# Nanobody design review: a Sphingobacterium DUF2116 protein

The target was a DUF2116 family Zn-ribbon domain-containing protein from Sphingobacterium.

Target sequence: MKIAERVCIECNSTLKGRSDKRFCDDGCRNNYNNRLNSNQTSYVRTVNAVLRKNRKILMESLTEGHKVKVDKTILIEAGFQFDFFTHQYKTTAGKVYIFVYEYGYLPLKDDQFLLVKKFE

Starting nanobody, numbered sequentially along the chain: QVQLQESGGGLVQAGGSLRLSCAASGHTRGIAAVGWFRQAPGKEREFVGAIGWRGGSTSYADSVKDRFTISRDNAKNTVYLEMNNLKPEDTAVYYCAAAPFETGLGPDADDDAYWGQGTQVTVSS

Computed backbone of the complex, before any changes:
Amino acid sequence: MKIAERVCIECNSTLKGRSDKRFCDDGCRNNYNNRLNSNQTSYVRTVNAVLRKNRKILMESLTEGHKVKVDKTILIEAGFQFDFFTHQYKTTAGKVYIFVYEYGYLPLKDDQFLLVKKFE
Amino acid sequence: QVQLQESGGGLVQAGGSLRLSCAASGHTRGIAAVGWFRQAPGKEREFVGAIGWRGGSTSYADSVKDRFTISRDNAKNTVYLEMNNLKPEDTAVYYCAAAPFETGLGPDADDDAYWGQGTQVTVSS
Repeated sequence: MKIAERVCIECNSTLKGRSDKRFCDDGCRNNYNNRLNSNQTSYVRTVNAVLRKNRKILMESLTEGHKVKVDKTILIEAGFQFDFFTHQYKTTAGKVYIFVYEYGYLPLKDDQFLLVKKFE
Repeated sequence: QVQLQESGGGLVQAGGSLRLSCAASGHTRGIAAVGWFRQAPGKEREFVGAIGWRGGSTSYADSVKDRFTISRDNAKNTVYLEMNNLKPEDTAVYYCAAAPFETGLGPDADDDAYWGQGTQVTVSS
């Protein structure tokens, strides 16, 4: 029965020595760990960029007001991504406001949204 | 529970001025904004303006923007509506409303808003 060849997780070089060895040296181990950490922070940066864009779209649609009713197509055409928000507020009557930081919206009938800004 | 009481309404001649007060009591820590609304006979209630409870930012309806000013006195938990250069079309019952922290005030005030009983303003020609 042939023993399977063990290789470095990072560079695929054949490993020599102890059976529990995973990397050929500290350099490969550090590169592997750095690449894992970079992938994790890259997703965070991507989500943050979407949230910032969504916030800007709401802010510009409101201009200087604290409430305005708009057609849903205004947000869609601006590239608003509805899956990305910071939090929600549910009223006692069951309405759900969706917020991207200090700006938010409430879905209305007939494909309209009520855009809102929190007062400071 | 928040209770709001408006005062300062009355009869005034066109071109005159009035100051309305909205005194808040009860659990005022949950208030984020206070707004003024008005309703003339046979018409829908309309937004007049609002002020942020803590930060003092203001917003006004276009019809009143250069004539009306909203201010607050944090020590008295009171919001004021100073109305200048009044016109007969300003005749209405004026209401104040307080909104919870996470919502804003606008033309259709949120479900969670607390309302005062209203004060009559009548502007004669």

Every structure and outcome below is a computational prediction, and none was measured in the lab.

## Round 1: G104A and D111Q

Together, the CDR3 substitutions G104A and D111Q were predicted to weaken binding, so the starting design remained the current lead. The backbone of G104 had hydrogen-bonded to target K67, while D111 had formed a salt bridge with target K95 and a hydrogen bond with T91. The variant could not be placed reliably on the target. Either the added methyl group or the lost charge could have been responsible.

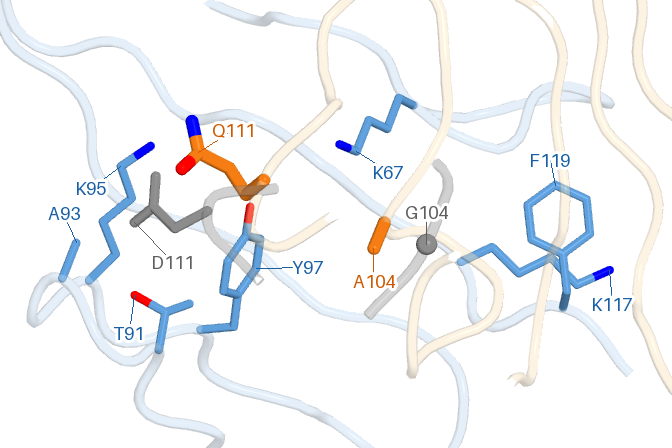
G104A and D111Q overlaid on the earlier pose near target K67, T91 and K95, with old side chains gray, new ones orange and target residues blue. Dashes in these pictures mark polar contacts in a single prediction; the text goes by what most predictions agree on, which may be fewer bonds.

## Round 2: D110Y

D110Y, also in CDR3, weakened predicted binding and was dropped. D110 had made no consistent contact with the target, yet the tyrosine variant had no dependable binding mode. The contacts did not explain this, though trading a small acid for an aromatic ring may have altered the loop's shape.

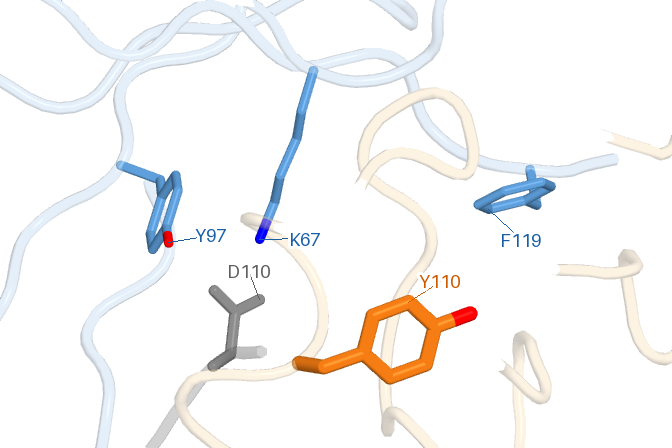
D110Y overlaid on the earlier pose, with target K67, Y97 and F119.

## Round 3: G52H and G56F

Predicted binding fell with G52H and G56F in CDR2, and neither was kept. G52 had only grazed target F119 and E120, and G56 had grazed E120. With rings at both positions, the placement of the nanobody became uncertain. One or both glycines may have provided room for the end of the target chain.

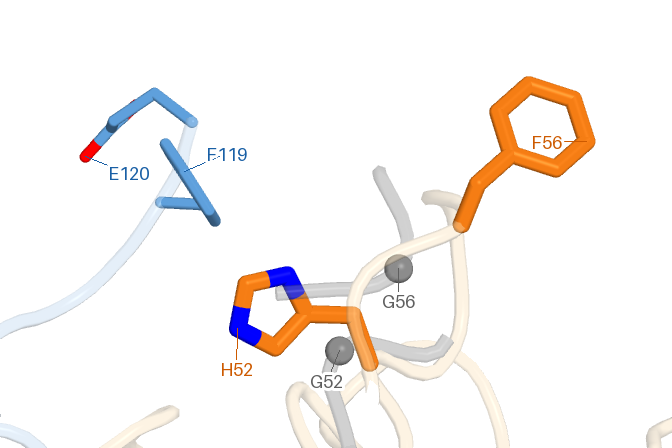
G52H and G56F beside target F119 and E120.

## Round 4: E102Q

The CDR3 substitution E102Q left predicted binding about the same, and the current lead stood. E102 had lightly brushed target F99 and K118, whereas Q102 made no lasting contact. Elsewhere, binder S59 gained packing against target F119. In this design, the charge at 102 appeared dispensable as long as the side chain stayed polar and similar in size.

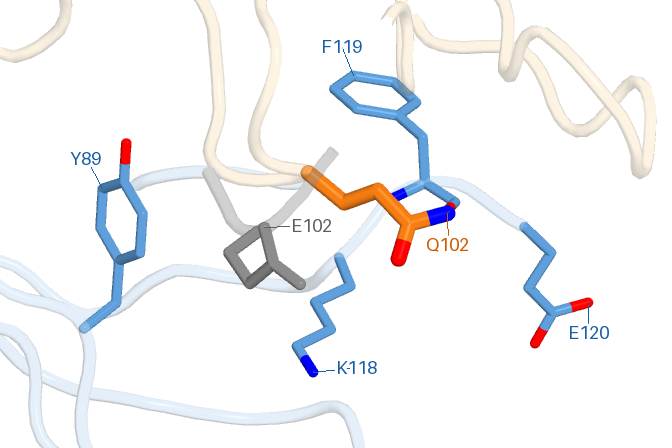
E102Q with target Y89, K118, F119 and E120.

## Round 5: G104E

G104E was predicted to weaken binding and was set aside. The glycine's backbone had hydrogen-bonded to target K67, so an acid might have seemed a natural partner for that lysine, but no reliable complex emerged. This single substitution suggested that position 104 needed the compactness or backbone freedom of glycine, consistent with round 1.

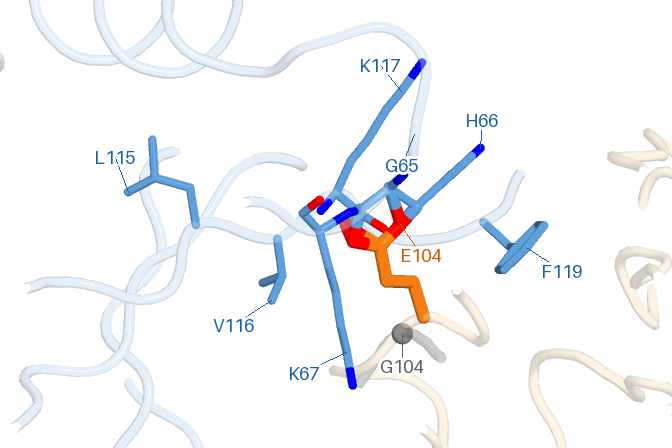
G104E among target H66, K67, V116, K117 and F119.

## Round 6: T103I and A109P

T103I and A109P in CDR3 were predicted to strengthen binding greatly, and this variant became the current lead. T103 had rested against target Y89, while I103 reached both Y89 and Y97. Replacing a hydroxyl with more hydrocarbon plausibly suited these aromatic strand residues. A109 had skimmed target K67, and P109 made no regular contact, although proline could have stiffened the loop. The two contributions could not be separated.

Other contacts changed too. Binder L105 gained packing against target K118, and binder S59 against F119. Binder D111 switched its hydrogen bond from target T91 to Y97 and lost packing with A93 and K95, but retained the K95 salt bridge.

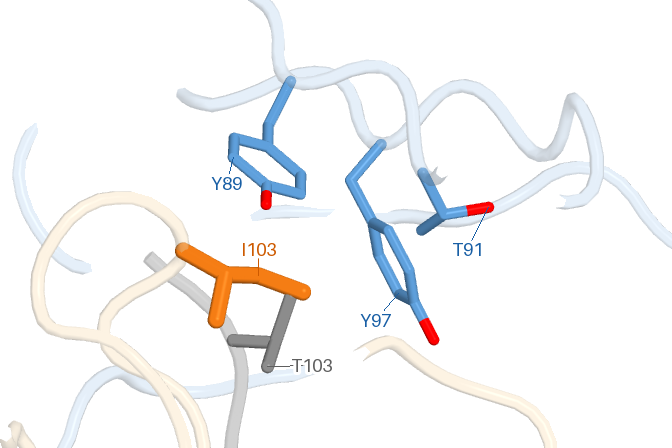
T103I beside target Y89, T91 and Y97.

## Round 7: G56Q

With G56Q in CDR2, predicted binding was essentially unchanged, so the substitution was not adopted. G56 had formed a backbone-to-backbone hydrogen bond with target E120, and Q56 held no stable contact. Neighbouring binder S57 began to pack against target F119, which may have offset the loss. Glycine was therefore not strictly required at 56.

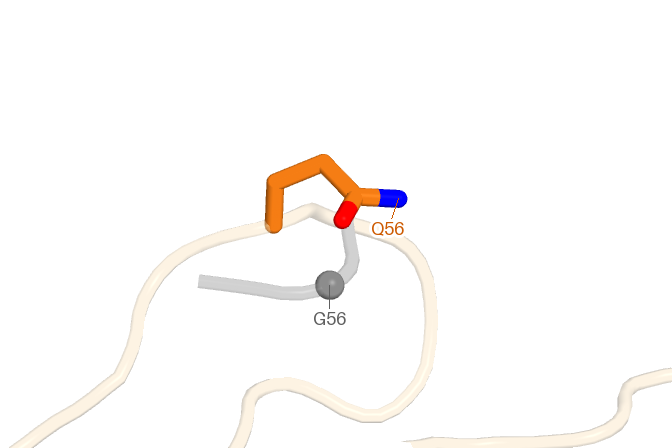
G56Q, with no target residue near enough to be drawn.

## Round 8: R54Y and I103F

Combining R54Y in CDR2 with I103F in CDR3 weakened predicted binding, and the current lead was retained. Position 54 barely reached target E120 as either residue. F103 preserved the isoleucine's packing with target Y89 and Y97 and added T91, so wider contact did not ensure a better prediction. The rigid ring may have fitted less well than a branched chain, but R54Y could also have carried the cost.

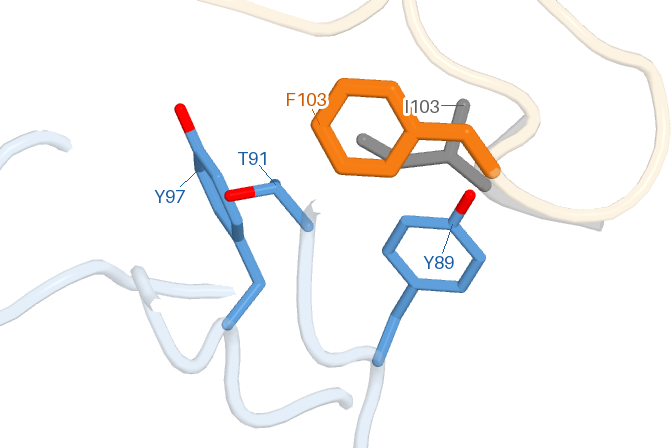
I103F beside target Y89, T91 and Y97.

## Round 9: E102I

E102I was predicted to weaken binding sharply and was discarded. In the current lead, E102 lay against target Y89, whereas the isoleucine variant had no trustworthy pose. Glutamine had been tolerated in the starting design, which suggested that this position needed a long, polar side chain more than the charge itself.

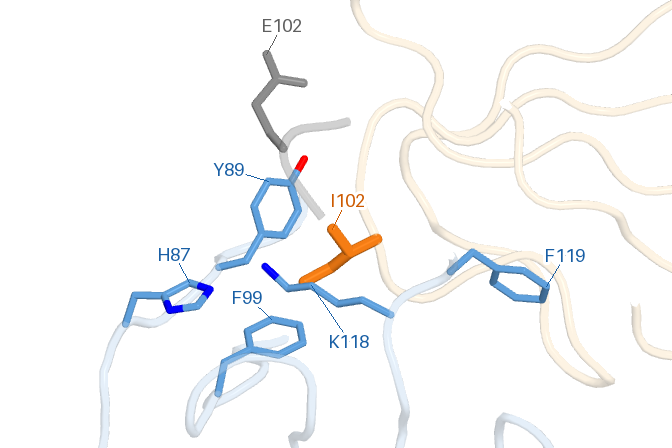
E102I overlaid on the earlier pose, near target Y89, F99 and K118.

## Round 10: A33I and G55D

A large drop in predicted binding followed A33I in CDR1 and G55D in CDR2, and both were rejected. A33 had packed against target F119, and G55 had shared a backbone hydrogen bond with target E120. The variant could not be positioned with confidence. Isoleucine may have crowded the phenylalanine, or aspartate may have disturbed the turn and repelled E120.

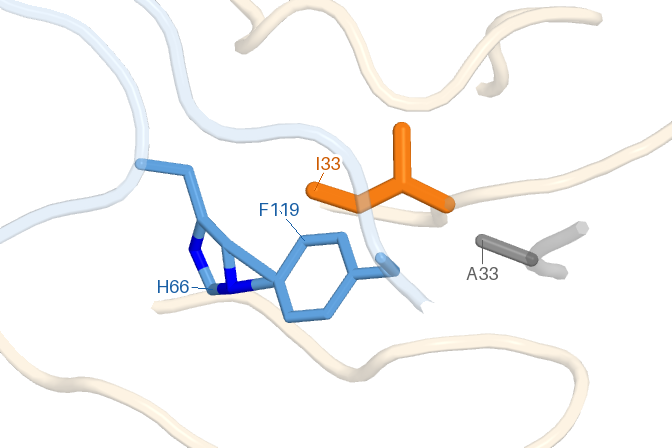
A33I with target H66 and F119.

## Round 11: R54E and L105V

R54E in CDR2 and L105V in CDR3 lowered predicted binding and were not carried forward. Position 54 remained at the fringe of target E120, and V105 touched the same target residues as leucine: Y97, F99, V116 and K118. The unchanged partners left the loss unexplained. The shorter valine might have filled this largely hydrophobic patch less fully, or an acid near E120 might have been unfavorable.

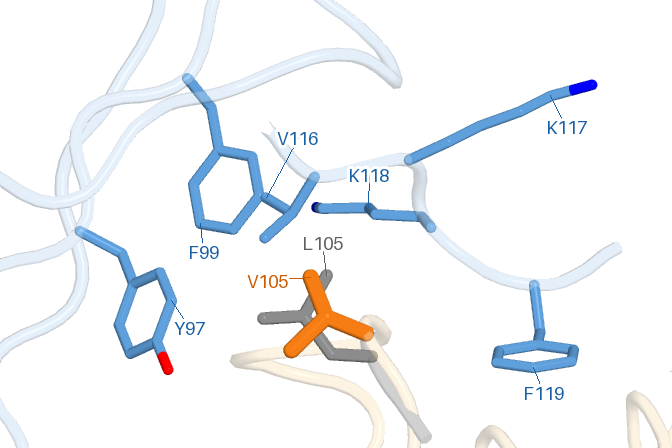
L105V among target Y97, F99, V116 and K118.

## Round 12: G104A and D108E

The CDR3 pair G104A and D108E was predicted to weaken binding severely, leaving the current lead in place. In that lead, G104 made a backbone-to-backbone hydrogen bond with target F119, and D108 formed a salt bridge with target K67. Although each substitution added just one carbon, no credible pose remained. Earlier results at 104 made alanine a likely cause, but the longer acid could also have misaligned the salt bridge.

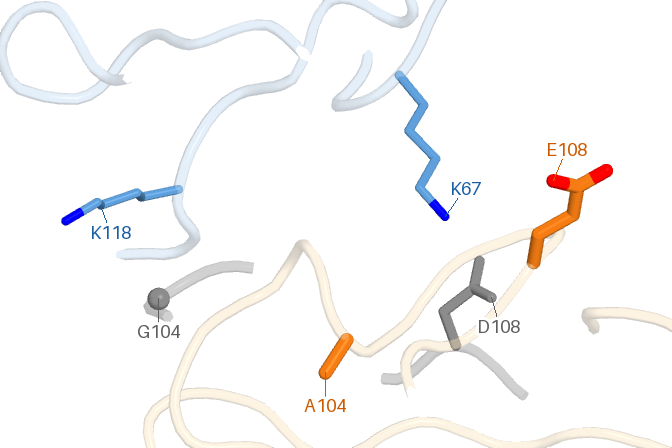
G104A and D108E overlaid on the earlier pose, with target K67 and K118.

## Round 13: R54S and S57D

R54S and S57D in CDR2 strengthened predicted binding, giving a new current lead. Like arginine, S54 scarcely touched target E120. S57 had made only glancing contact with target H66, F119 and E120, but D57 hydrogen-bonded to H66 and the E120 backbone and packed against F119 and E120. Its carboxylate plausibly offered hydrogen-bond acceptors beyond the reach of serine. The new contacts pointed to S57D, although R54S may also have helped.

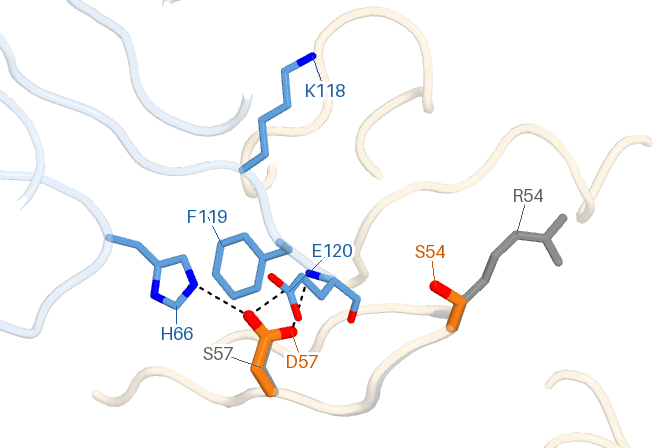
R54S and S57D beside target H66, K118, F119 and E120.

## Round 14: D57G and L105V

Predicted binding weakened greatly with D57G and L105V, and neither was retained. Glycine removed the side chain that had engaged target H66 and E120, while valine shortened the one lying against target Y97, F99, V116 and K118. The nanobody no longer had a well-defined placement. The loss exceeded that in round 11, which also included L105V, hinting that D57 mattered, though the leads and accompanying substitutions differed.

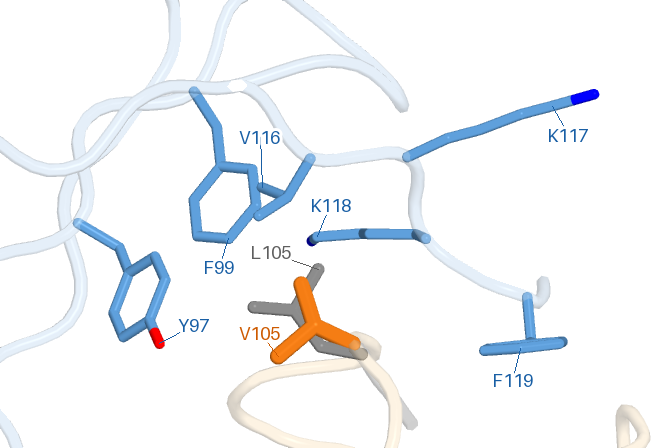
L105V with target Y97, F99, V116 and K118.

## Round 15: E102L

E102L was predicted to weaken binding substantially, so the glutamate stayed. E102 had packed against target Y89, but L102 merely brushed F99 and the whole pose shifted. Binder F101 took up contact with Y89, while binder I103 lost it. In CDR2, D57 lost its hydrogen bond to target H66 and its packing with F119. Together with round 9, this suggested that branched hydrophobic residues at 102 disrupted how CDR3 sat on the target.

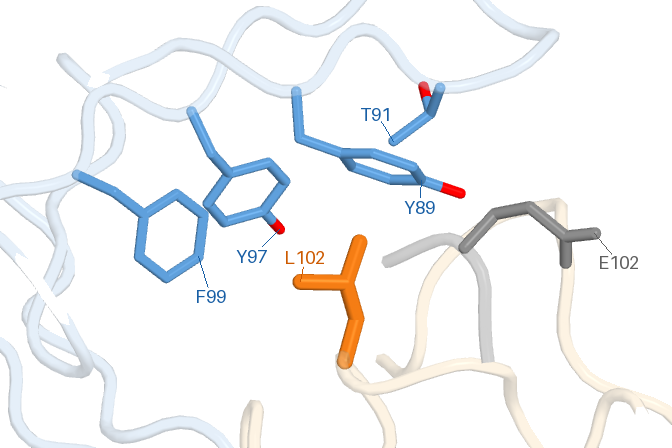
E102L with the old binder overlaid on the new pose, near target Y89, T91, Y97 and F99.

## Round 16: A113N

A113N in CDR3 was predicted to strengthen binding and was carried into the current lead. Neither alanine nor asparagine contacted the target consistently. The gains appeared in CDR2, where D57 added packing against target H66 and a backbone-to-backbone hydrogen bond with E120. The effect was presumably indirect, perhaps through the conformation of CDR3, but the contacts did not reveal how.

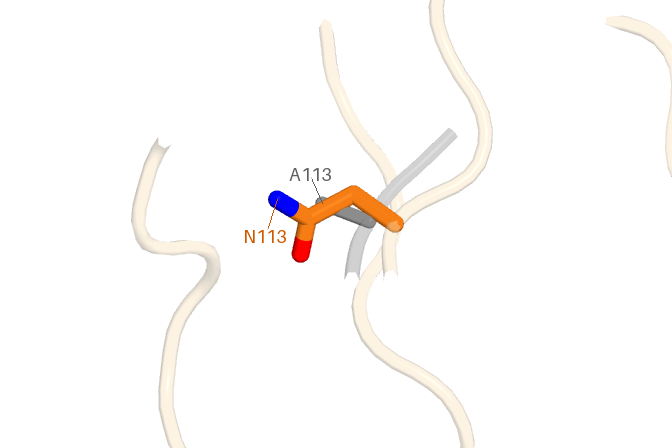
A113N, with no target residue close enough to be shown.

## Round 17: G52L and G104Y

G52L in CDR2 and G104Y in CDR3 caused a steep fall in predicted binding and were discarded. G52 had sat at the edge of target F119 and E120, and G104 had hydrogen-bonded to the F119 backbone. No convincing complex was obtained. Both substitutions added bulk near the same target residue, so crowding was a reasonable explanation, though it could not be assigned to either one.

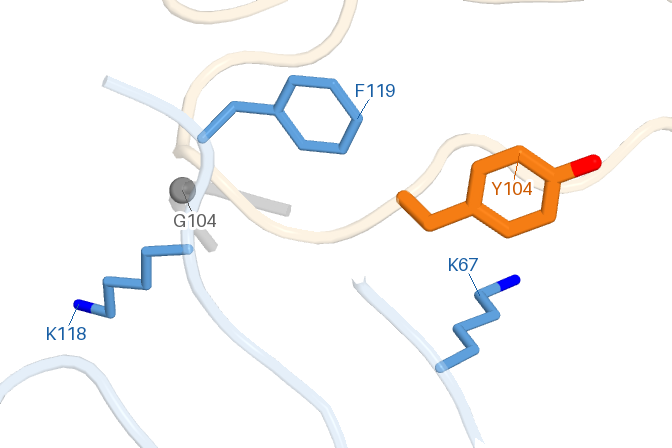
G104Y overlaid on the earlier pose, with target K67, K118 and F119.

## Round 18: D111H

D111H in CDR3 was predicted to weaken binding markedly, and the current lead was kept. Histidine preserved the hydrogen bond and packing with target Y97 but lost the salt bridge to K95. Binder D110 paired with that lysine instead. Meanwhile, binder E102 lost packing with target Y89, binder D112 lost packing with T91, and binder D57 came close to the like charge of E120. A negative charge at 111 seemed to hold the interface in register in a way the neighbouring acid could not.

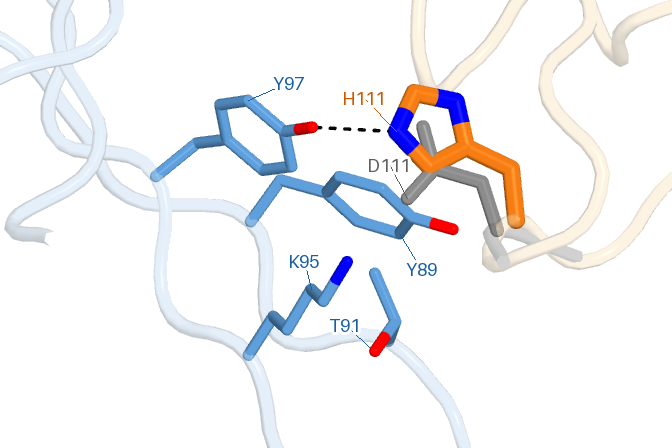
D111H among target Y89, T91, K95 and Y97.

## The final design and what the target favors

The best design was the lead from round 16, carrying R54S, S57D, T103I, A109P and A113N. Its interface was modelled with confidence, and it was predicted to bind far more strongly than the starting nanobody.

Final sequence: QVQLQESGGGLVQAGGSLRLSCAASGHTRGIAAVGWFRQAPGKEREFVGAIGWSGGDTSYADSVKDRFTISRDNAKNTVYLEMNNLKPEDTAVYYCAAAPFEIGLGPDPDDDNYWGQGTQVTVSS

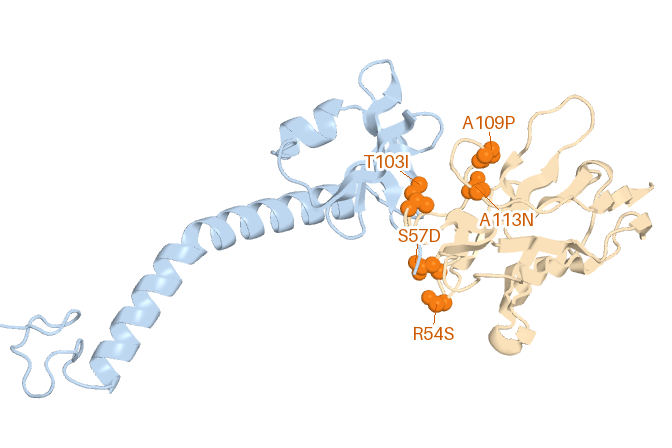
The final complex, with the target pale blue, the binder pale orange and side chains that differ from the start shown as orange spheres.

On the target's strands, the predictions favored aliphatic packing from CDR3: binder I103 against Y89 and Y97, and binder L105 against Y97, F99, V116 and the adjoining loop residue K118. Around this core they favored aspartates, with binder D108 paired to target K67, D111 to K95 and Y97, and D112 hydrogen-bonded to Y89 and T92. Binder position 102, also against Y89, appeared to need a long polar residue.

At the end of the target chain, the predictions favored small residues and backbone hydrogen bonds. Binder A33, A50 and S59 packed around target F119, G104 bonded to its backbone, and D57 linked target H66 and E120. P109, S54 and N113 accompanied predicted gains with little or no direct contact, and only N113 was tested alone.

The clearest things to avoid were replacing binder G104, putting a branched hydrophobic residue at 102 and removing the charge at 111. Tyrosine at 110 was also disfavored. Paired substitutions argued more tentatively against bulk at 33 or 52, aspartate at 55, glycine at 57, phenylalanine at 103 and valine at 105.